Q: The target is a LysR family transcriptional regulator from Bacteroidota, possibly a single domain of it: MGSKLLSEEIKFNYKIWLSTADDKGILGDGKWQILKAIEEHGSLVAATKALGITYRRTWGDLKKIEEMVGFAILDKERGGKDGGKSSLTPEGKRLVEAFDQFHIKMDQHMEAAFIEFRRMVNTRK

The starting binder is this nanobody, numbered sequentially along its chain: QVQLQESGGGLVQAGSSLRLACAATGSTSGIDTMGWYRQAPGKQRGMVAIISKRGATLYADSVKGRFTISRDNAKNTVYLQMNSLKPEDTATYYCHAVNYYYRGGGLNRKRYWGQGTQVTVSS

Predicted starting complex, target first:
Amino acid sequence: MGSKLLSEEIKFNYKIWLSTADDKGILGDGKWQILKAIEEHGSLVAATKALGITYRRTWGDLKKIEEMVGFAILDKERGGKDGGKSSLTPEGKRLVEAFDQFHIKMDQHMEAAFIEFRRMVNTRK
Amino acid sequence: QVQLQESGGGLVQAGSSLRLACAATGSTSGIDTMGWYRQAPGKQRGMVAIISKRGATLYADSVKGRFTISRDNAKNTVYLQMNSLKPEDTATYYCHAVNYYYRGGGLNRKRYWGQGTQVTVSS
């Protein structure tokens, strides 16, 4: 009985996602990473190639998100050899930046909360 | 897979400046956020400043206006410029990094901590 109940090797995890009022998922951590990759690599095709995911499914998922949020996230395609030179709209860039800030703030709070949670579980008397 | 090494701590007089650096080595391509936490004797570890790969920042209220976090992505290094140091800034300062990676239909997170560097501010 001398050891802590929660060892220092135990970690916590969480997920963040946006949904409609009737609980339809819109945008979560996975799509956030995809949108960041589009900005980093300059196009959806390049991003999906870098992430090892399928272009067609990702494009379809992003179009559904656009319908749910009510604004375009991907620019209109101009065509090209790779078939998908879509990049983020200004609105899409703002969404990525805002979600990035959301993650930074949540990570800080979650670290603080987990420190307190571990202290509470491990405190004797 | 990621190692964080802090440097730049020391003993200084109140009102002085210090610059901390934290270099990340190993599998660093997936690191999204880096930052600094500190722990004073008898206190819990608390956030000081965080910076994302894209340059978004967050500061503890107690250091706003005095501390500036910055990042060199090419060197995988984060810096904390600490100006107008006060005795209450005395603490061990820990580098922190978060690697986000997409796998198996979900976002996975791996968090890393440095061993810490001591900052002591005398009155």
């Amino acid at each position: 009985m001398g050891s802590k109940l929660l060892s220092e090797e135990i970690k916590f995890n969480y997920k963040i996602w946006l949904s409609t009022a009737d609980d339809k998922g819109i945008l979560g951590d996975g799509k956030w990473q995809i949108l960041k990759a589009i900005e980093e690599h300059g196009s959806l095709v390049a991003a999906t190639k870098a992430l090892g995911i399928t272009y067609r499914r990702t494009w379809g998922d992003l179009k559904k998100i656009e319908e749910m949020v009510g604004f375009a996230i991907l620019d209109k395609e101009r065509g090209g050899k790779d078939g998908g030179k879509s990049s983020l709209t200004p609105e899409g860039k703002r969404l990525v930046e805002a979600f990035d800030q959301f993650h930074i703030k949540m990570d800080q709070h979650m670290e603080a909360a987990f420190i307190e949670f571990r202290r509470m579980v491990n405190t004797r008397k | 897979q990621v190692q964080l090494q802090e440097s730049g701590g020391g003993l200084v007089q109140a009102g002085s400046s210090l610059r901390l650096a934290c270099a990340a080595t190993g599998s660093t391509s997936g690191i999204d956020t880096m930052g600094w936490y500190r722990q004073a004797p008898g206190k819990q570890r608390g956030m000081v400043a965080i910076i994302s790969k894209r340059g978004a920042t967050l500061y503890a209220d107690s250091v706003k206006g005095r501390f500036t976090i910055s990042r060199d992505n090419a060197k995988n290094t984060v810096y904390l410029q600490m100006n107008s140091l006060k005795p209450e800034d005395t603490a061990t300062y820990y580098c922190h990094a978060v690697n986000y990676y997409y796998r198996g239909g979900g976002l996975n997170r791996k968090r890393y901590w440095g061993q810490g560097t001591q900052v002591t501010v005398s009155s």

A: All structures and binding effects described here are predicted by computation, not measured.

Q: What does Ala56Ser do in the binder's CDR2?

A: Its predicted effect is positive, and Ser56 enters the working design. Alanine only grazes target Asp100, Gln101 and Ile104, whereas serine rests against Gln101, a polar neighbour that may suit its small hydroxyl group. Binder Tyr102 also gains contact with target Leu51.

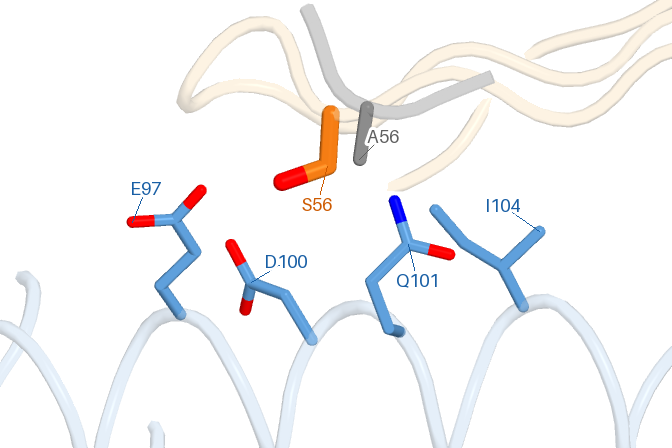
Ala56Ser is shown with the old side chain in gray, the new one in orange, and target Glu97, Asp100, Gln101 and Ile104 in blue. Only one of the repeated predictions is pictured each time, with dashes for its possible hydrogen bonds; the text counts only contacts that most of the models share.

Q: How does Ser56Pro compare?

A: The predicted effect is negative, so serine stays. Proline only skims target Gln101 and Ile104, and binder Asp32 loses a hydrogen bond to target Gln33. In this setting, the ring seems to sit less snugly than serine.

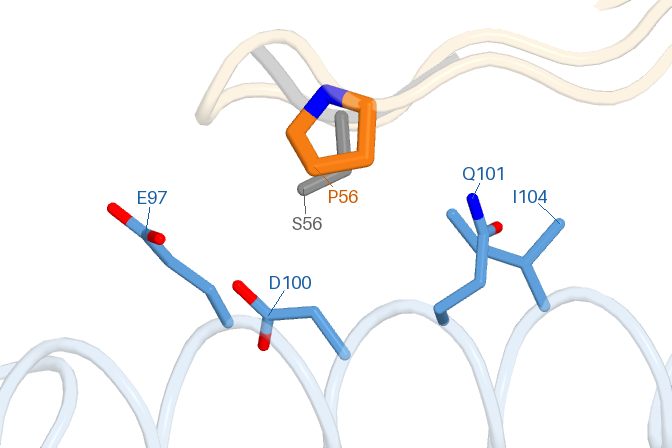
Ser56Pro appears beside target Glu97, Asp100, Gln101 and Ile104.

Q: What about Gly106Tyr, in CDR3?

A: This replacement has a positive predicted effect and is kept. Glycine has no stable partner, while tyrosine lies against target Lys15, whose long carbon chain can support an aromatic ring. The binder also shifts: its Thr33 meets target Ile104, its Tyr37 leaves target Glu111 to hydrogen-bond with Gln108, and its Arg54 loses a salt bridge to target Glu39. The gain may reflect both the ring and the repositioning.

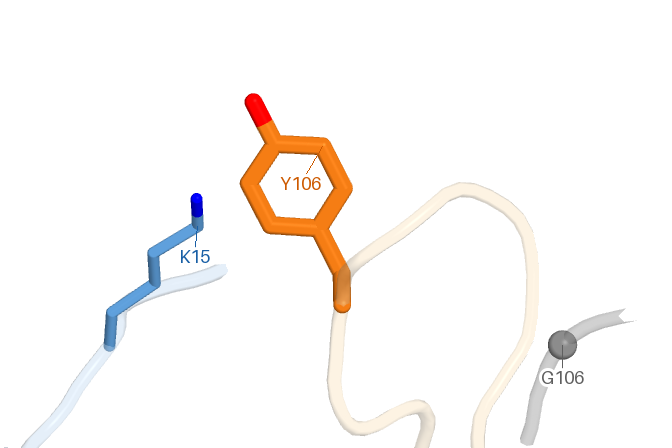
Gly106Tyr is shown near target Lys15, with the old binder superimposed on the new pose.

Q: What happens with Leu58Phe, in CDR2?

A: The effect is predicted to be negative. Phenylalanine keeps leucine's contacts with target Ile104 and Lys105 and also reaches Gln108. However, binder Tyr37 and Ile50 lose their hold on that glutamine, and binder Thr33 leaves target Ile104. The larger ring may displace its neighbours.

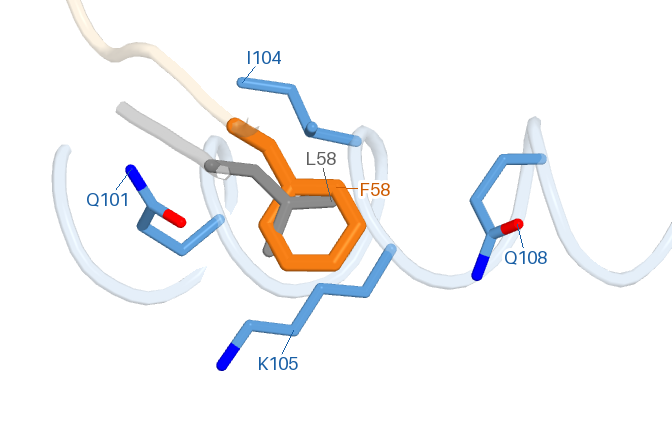
Leu58Phe is drawn with target Gln101, Ile104, Lys105 and Gln108.

Q: And Leu58Val?

A: Here the predicted effect is strongly negative, and Leu58 remains. Valine touches target Ile104 but no longer Lys105, and the binder shifts, losing the same neighbouring contacts as with phenylalanine. All three side chains are hydrophobic, so leucine's length and shape appear to be what matters.

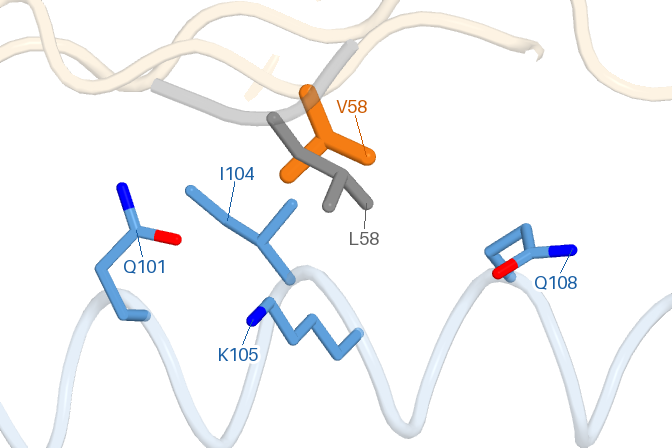
Target Gln101, Ile104, Lys105 and Gln108 are shown around Leu58Val.

Q: How does the CDR3 pair Tyr101Trp/Leu107Ala fare?

A: The pair has a negative predicted effect and is dropped. Neither ring at binder position 101 engages the target steadily. Binder Leu107 covers target Asp29, Trp32 and Gln33, but alanine reaches only Asp29, and the binder moves. That lost packing is a plausible cause, although the trial does not separate the replacements.

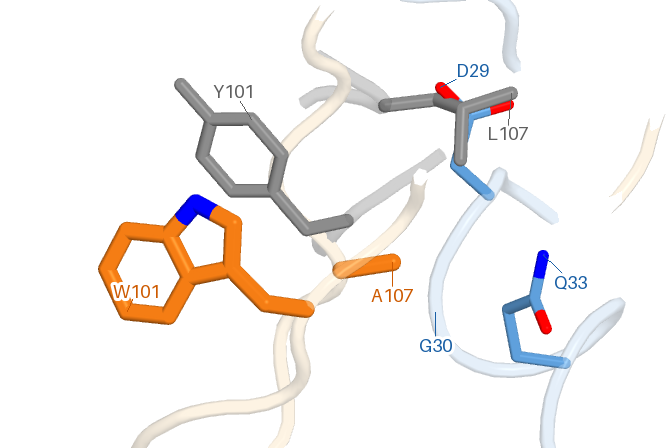
Tyr101Trp/Leu107Ala appears with target Asp29, Gly30 and Gln33, the old binder overlaid on the new pose.

Q: What does Ser56Asp do?

A: Its predicted effect is negative by a wide margin. In the current working design, Ser56 lightly brushes target Glu97, Asp100, Gln101 and Ile104. Aspartate brings a negative charge close to the two acidic residues, so repulsion is the likely reason, even though binder Arg54 regains its salt bridge to target Glu39.

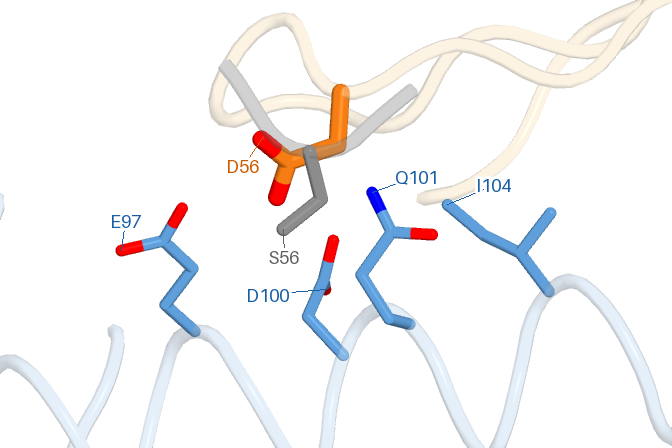
Ser56Asp is seen among target Glu97, Asp100, Gln101 and Ile104.

Q: What about Arg54Tyr/Gly105Arg, across CDR2 and CDR3?

A: Together their predicted effect is negative, and neither is kept. Tyrosine contacts target Glu39, Val96 and Glu97, but gives up arginine's salt bridge to target Asp100. At binder position 105, a glycine that hardly meets target Lys15 becomes a positive charge near target Arg57. Either change could be responsible.

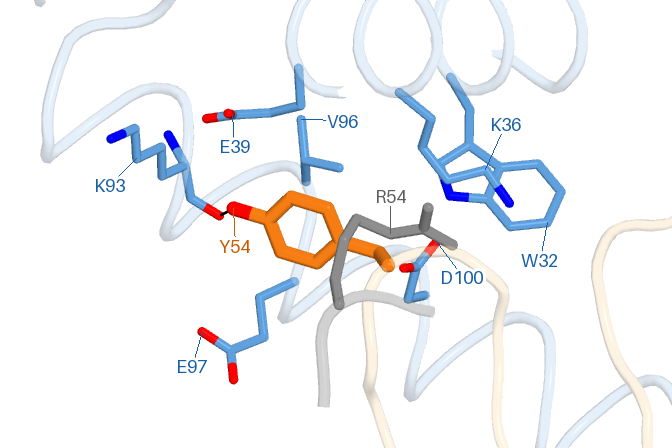
Arg54Tyr is shown with nearby target residues, including Lys36, Glu39, Val96, Glu97 and Asp100.

Q: And Ser52Tyr/Tyr102His, in the same two loops?

A: The predicted effect is strongly negative. In the working design, binder Ser52 hydrogen-bonds to target Asp100, and binder Tyr102 lies over target Asp29 and Gly30. The variant cannot be placed reliably on the target, so there are no new contacts to explain the result.

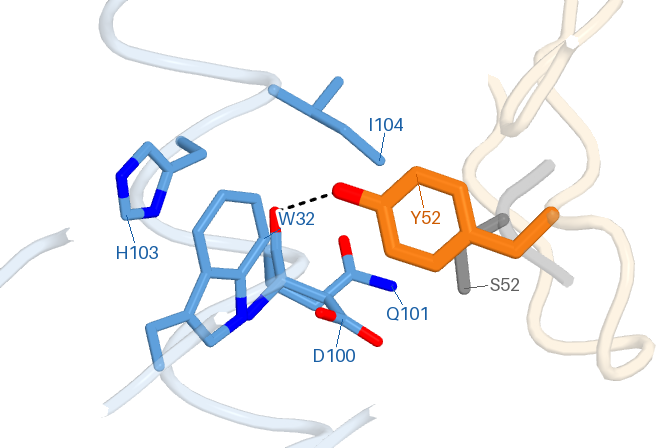
Ser52Tyr is drawn alongside target Trp32, Asp100, Gln101, His103 and Ile104.

Q: What does Ser52His do by itself?

A: It has a negative predicted effect, so Ser52 stays. Histidine trades serine's hydrogen bond to target Asp100 for one to Lys36, and touches both residues as well as Ile104. Meanwhile, binder Thr33 and Tyr37 lose their links to target Ile104 and Gln108. Extra bulk here may disturb the wider fit.

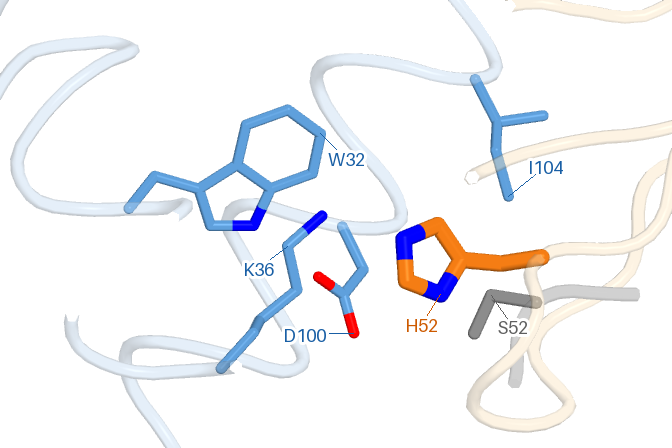
Ser52His appears with target Trp32, Lys36, Asp100 and Ile104.

Q: How does Thr57Ile/Tyr101Arg fare, in CDR2 and CDR3?

A: The predicted effect is positive, and both join the working design. Binder residue 57 hydrogen-bonds to target Gln101 through its backbone, so isoleucine preserves that link. Binder Arg101 just grazes target Gln33, where tyrosine has no steady contact, and binder Ser56 gains a hydrogen bond to target Asp100. These small changes do not clearly explain the gain or single out either replacement.

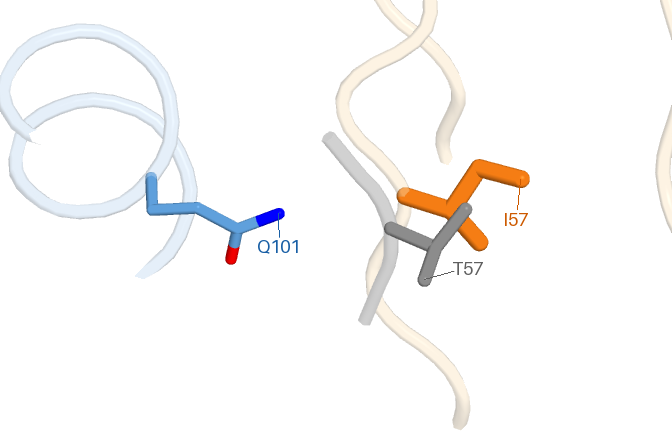
Thr57Ile is shown next to target Gln101.

Q: What happens with Tyr102Asn, in CDR3?

A: A large negative effect is predicted. The tyrosine spreads over target Asp29, Gly30 and Gln33, while asparagine makes no lasting contact. Glycine's lack of a side chain probably leaves a shallow surface that suits a broad ring.

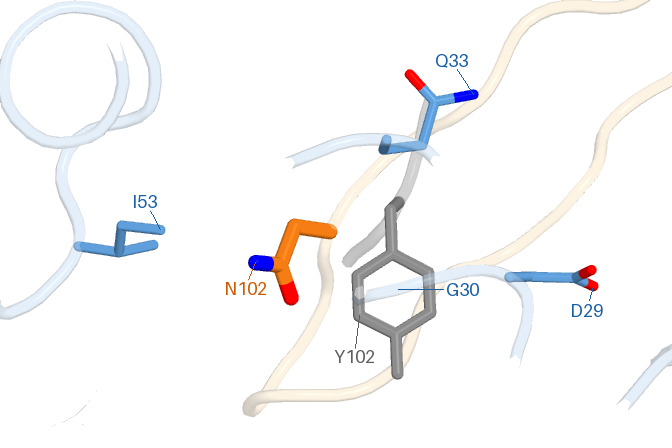
Tyr102Asn is drawn with target Asp29, Gly30, Gln33 and Ile53.

Q: And Asp32Ser/Tyr106Asp, in CDR1 and CDR3?

A: This combination is negative in its predicted effect and is set aside. Binder Asp106 forms a salt bridge with target Lys15 in place of tyrosine's packing, but binder Ser32 loses aspartate's salt bridge to target Lys36 and finds no other partner. The new charge pair apparently fails to cover the combined losses.

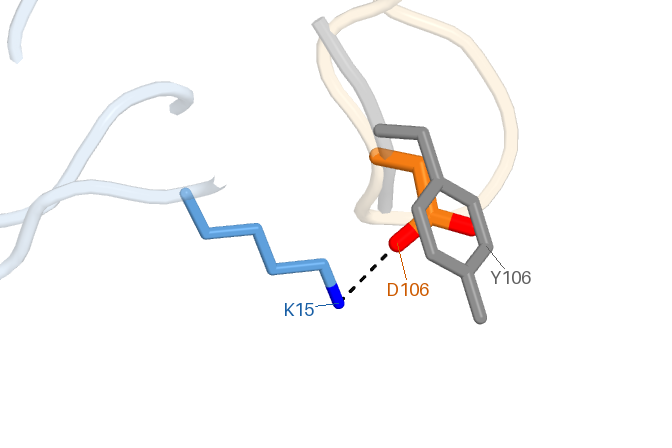
Tyr106Asp appears beside target Lys15.

Q: What does Tyr100Phe do in CDR3?

A: The predicted effect is negative. Phenylalanine still lies against target Trp32, but lacks the hydroxyl that hydrogen-bonds to target Asp107. The binder shifts, and a backbone hydrogen bond to target Gln33 gives way to simple contact. The hydroxyl probably helps hold the loop in place.

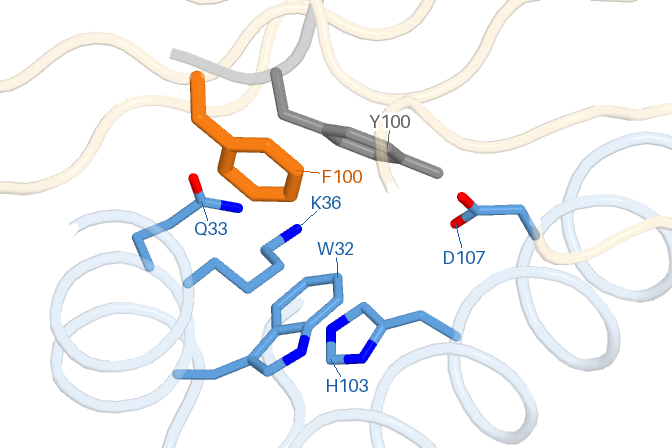
Tyr100Phe is shown among target Trp32, Gln33, Lys36, His103 and Asp107.

Q: What about Ser56Leu?

A: Leucine's predicted effect is negative. It contacts target Glu97 and Asp100, but lacks serine's hydrogen bond to Asp100 and its packing against Gln101. Binder Ser52 also loses its hydrogen bond to target Asp100. A bulky hydrophobic side chain seems a poor match for this polar spot.

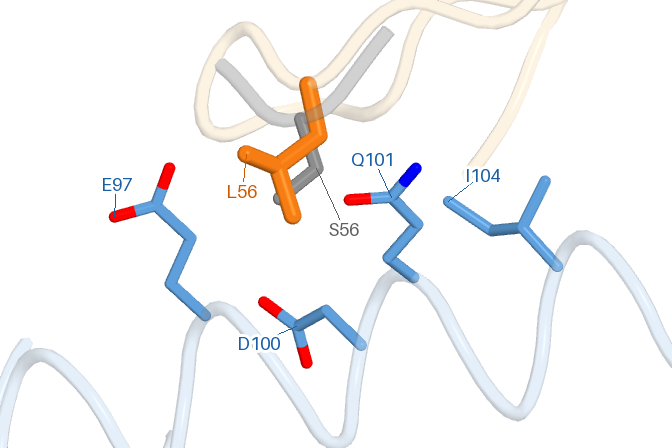
Ser56Leu is drawn beside target Glu97, Asp100, Gln101 and Ile104.

Q: How does Tyr102Leu compare?

A: The effect is predicted to be strongly negative, so Tyr102 stays. Leucine keeps contact with target Gly30 but loses Asp29 and Gln33. Taken with the asparagine trial, this suggests that neither a small polar group nor an aliphatic one substitutes for tyrosine's broad ring.

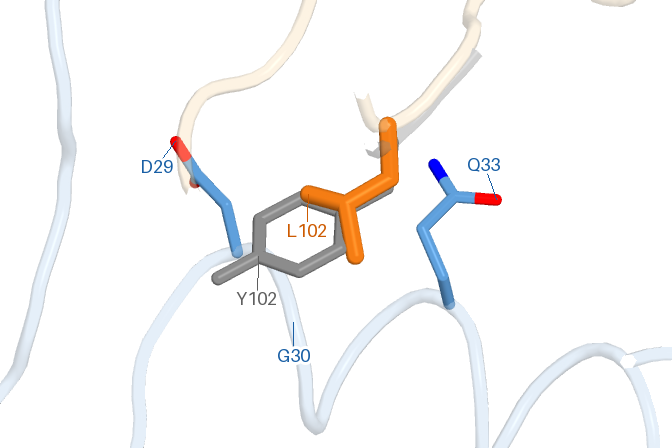
Target Asp29, Gly30 and Gln33 are shown with Tyr102Leu.

Q: What does Ser56Pro do in the current working design?

A: Its predicted effect is now positive, and Pro56 is kept. Proline gives up serine's hydrogen bond but nestles against target Glu97, Asp100 and Gln101, and binder Ser52 adds packing against target Asp100. Unlike in the earlier proline trial, the binder carries Tyr106, Ile57 and Arg101 and sits in a shifted position, which may let the compact ring meet the helix properly.

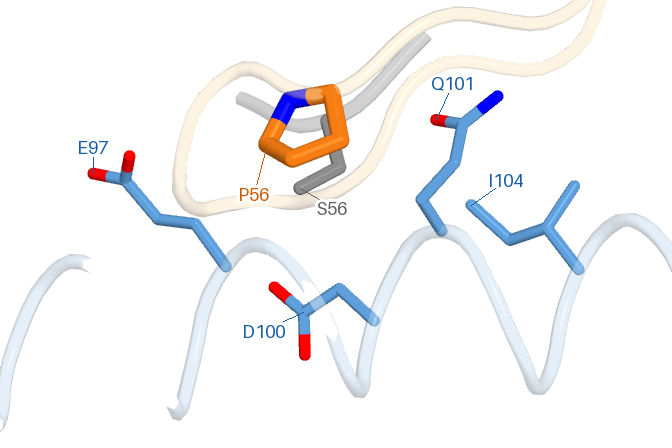
Ser56Pro is seen with target Glu97, Asp100, Gln101 and Ile104.

Q: And Asp32Asn, in CDR1?

A: The predicted effect is strongly negative, and Asp32 remains. Asparagine removes a like charge near target Asp100, but reduces the salt bridge with target Lys36 to a hydrogen bond. Binder Tyr100 also loses its backbone hydrogen bond to target Gln33. Since aspartate and asparagine are similar in size, the charge is probably what counts.

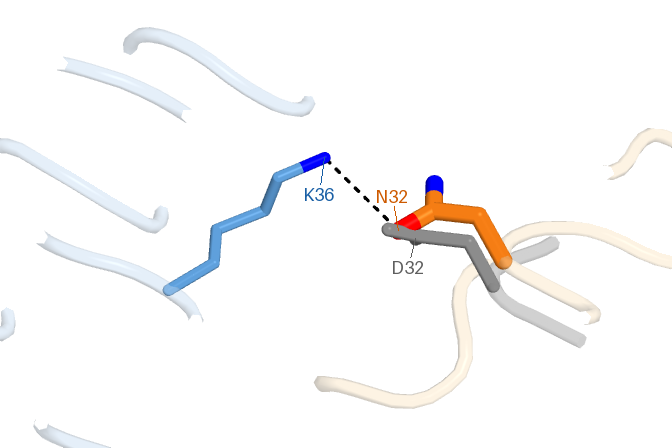
Asp32Asn appears next to target Lys36.

Q: Which design comes out best overall?

A: It carries Ala56Pro/Thr57Ile/Tyr101Arg/Gly106Tyr. Their combined predicted effect relative to the start is strongly positive, and the interface is modelled with confidence. Its sequence is: QVQLQESGGGLVQAGSSLRLACAATGSTSGIDTMGWYRQAPGKQRGMVAIISKRGPILYADSVKGRFTISRDNAKNTVYLQMNSLKPEDTATYYCHAVNYRYRGGYLNRKRYWGQGTQVTVSS

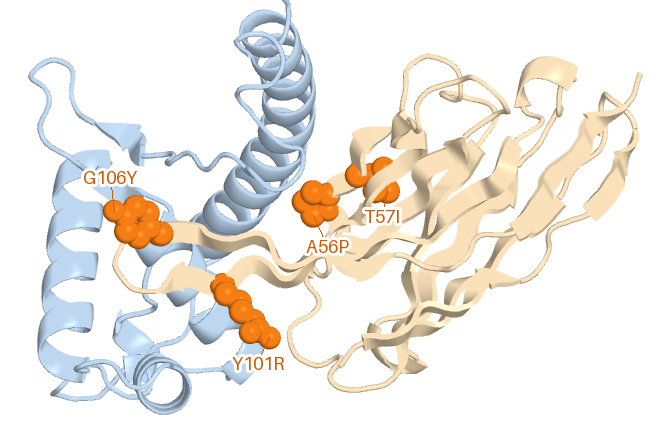
The whole final complex shows the target in pale blue and the binder in pale orange, with side chains that differ from the start as orange spheres.

Q: What does this target want from a binder?

A: The predictions favor broad side chains in CDR3: binder Tyr102 and Leu107 over the target's Asp29 to Gln33 stretch, and binder Tyr106 against target Lys15. Binder Tyr100 offers its ring to target Trp32 and its hydroxyl to target Asp107. They also favor a negative charge at binder position 32, facing target Lys36. Binder Arg54, Arg109 and Arg111 pair with target Asp100, Asp107 and Glu111, respectively, though no trial isolates their contributions.

In CDR2, the predictions favor a close fit to the target helix: a small hydrogen-bonding serine at binder position 52, a compact uncharged residue at 56, and leucine at 58 against target Ile104 and Lys105. Whether serine or proline suits position 56 better depends on the rest of the binder, and its Ile57 and Arg101 are supported only as a pair.

On the binder, the predictions disfavor aspartate or leucine at 56, bulk at 52, a larger or smaller side chain at 58, and removing the charge at 32, the hydroxyl at 100 or the ring at 102.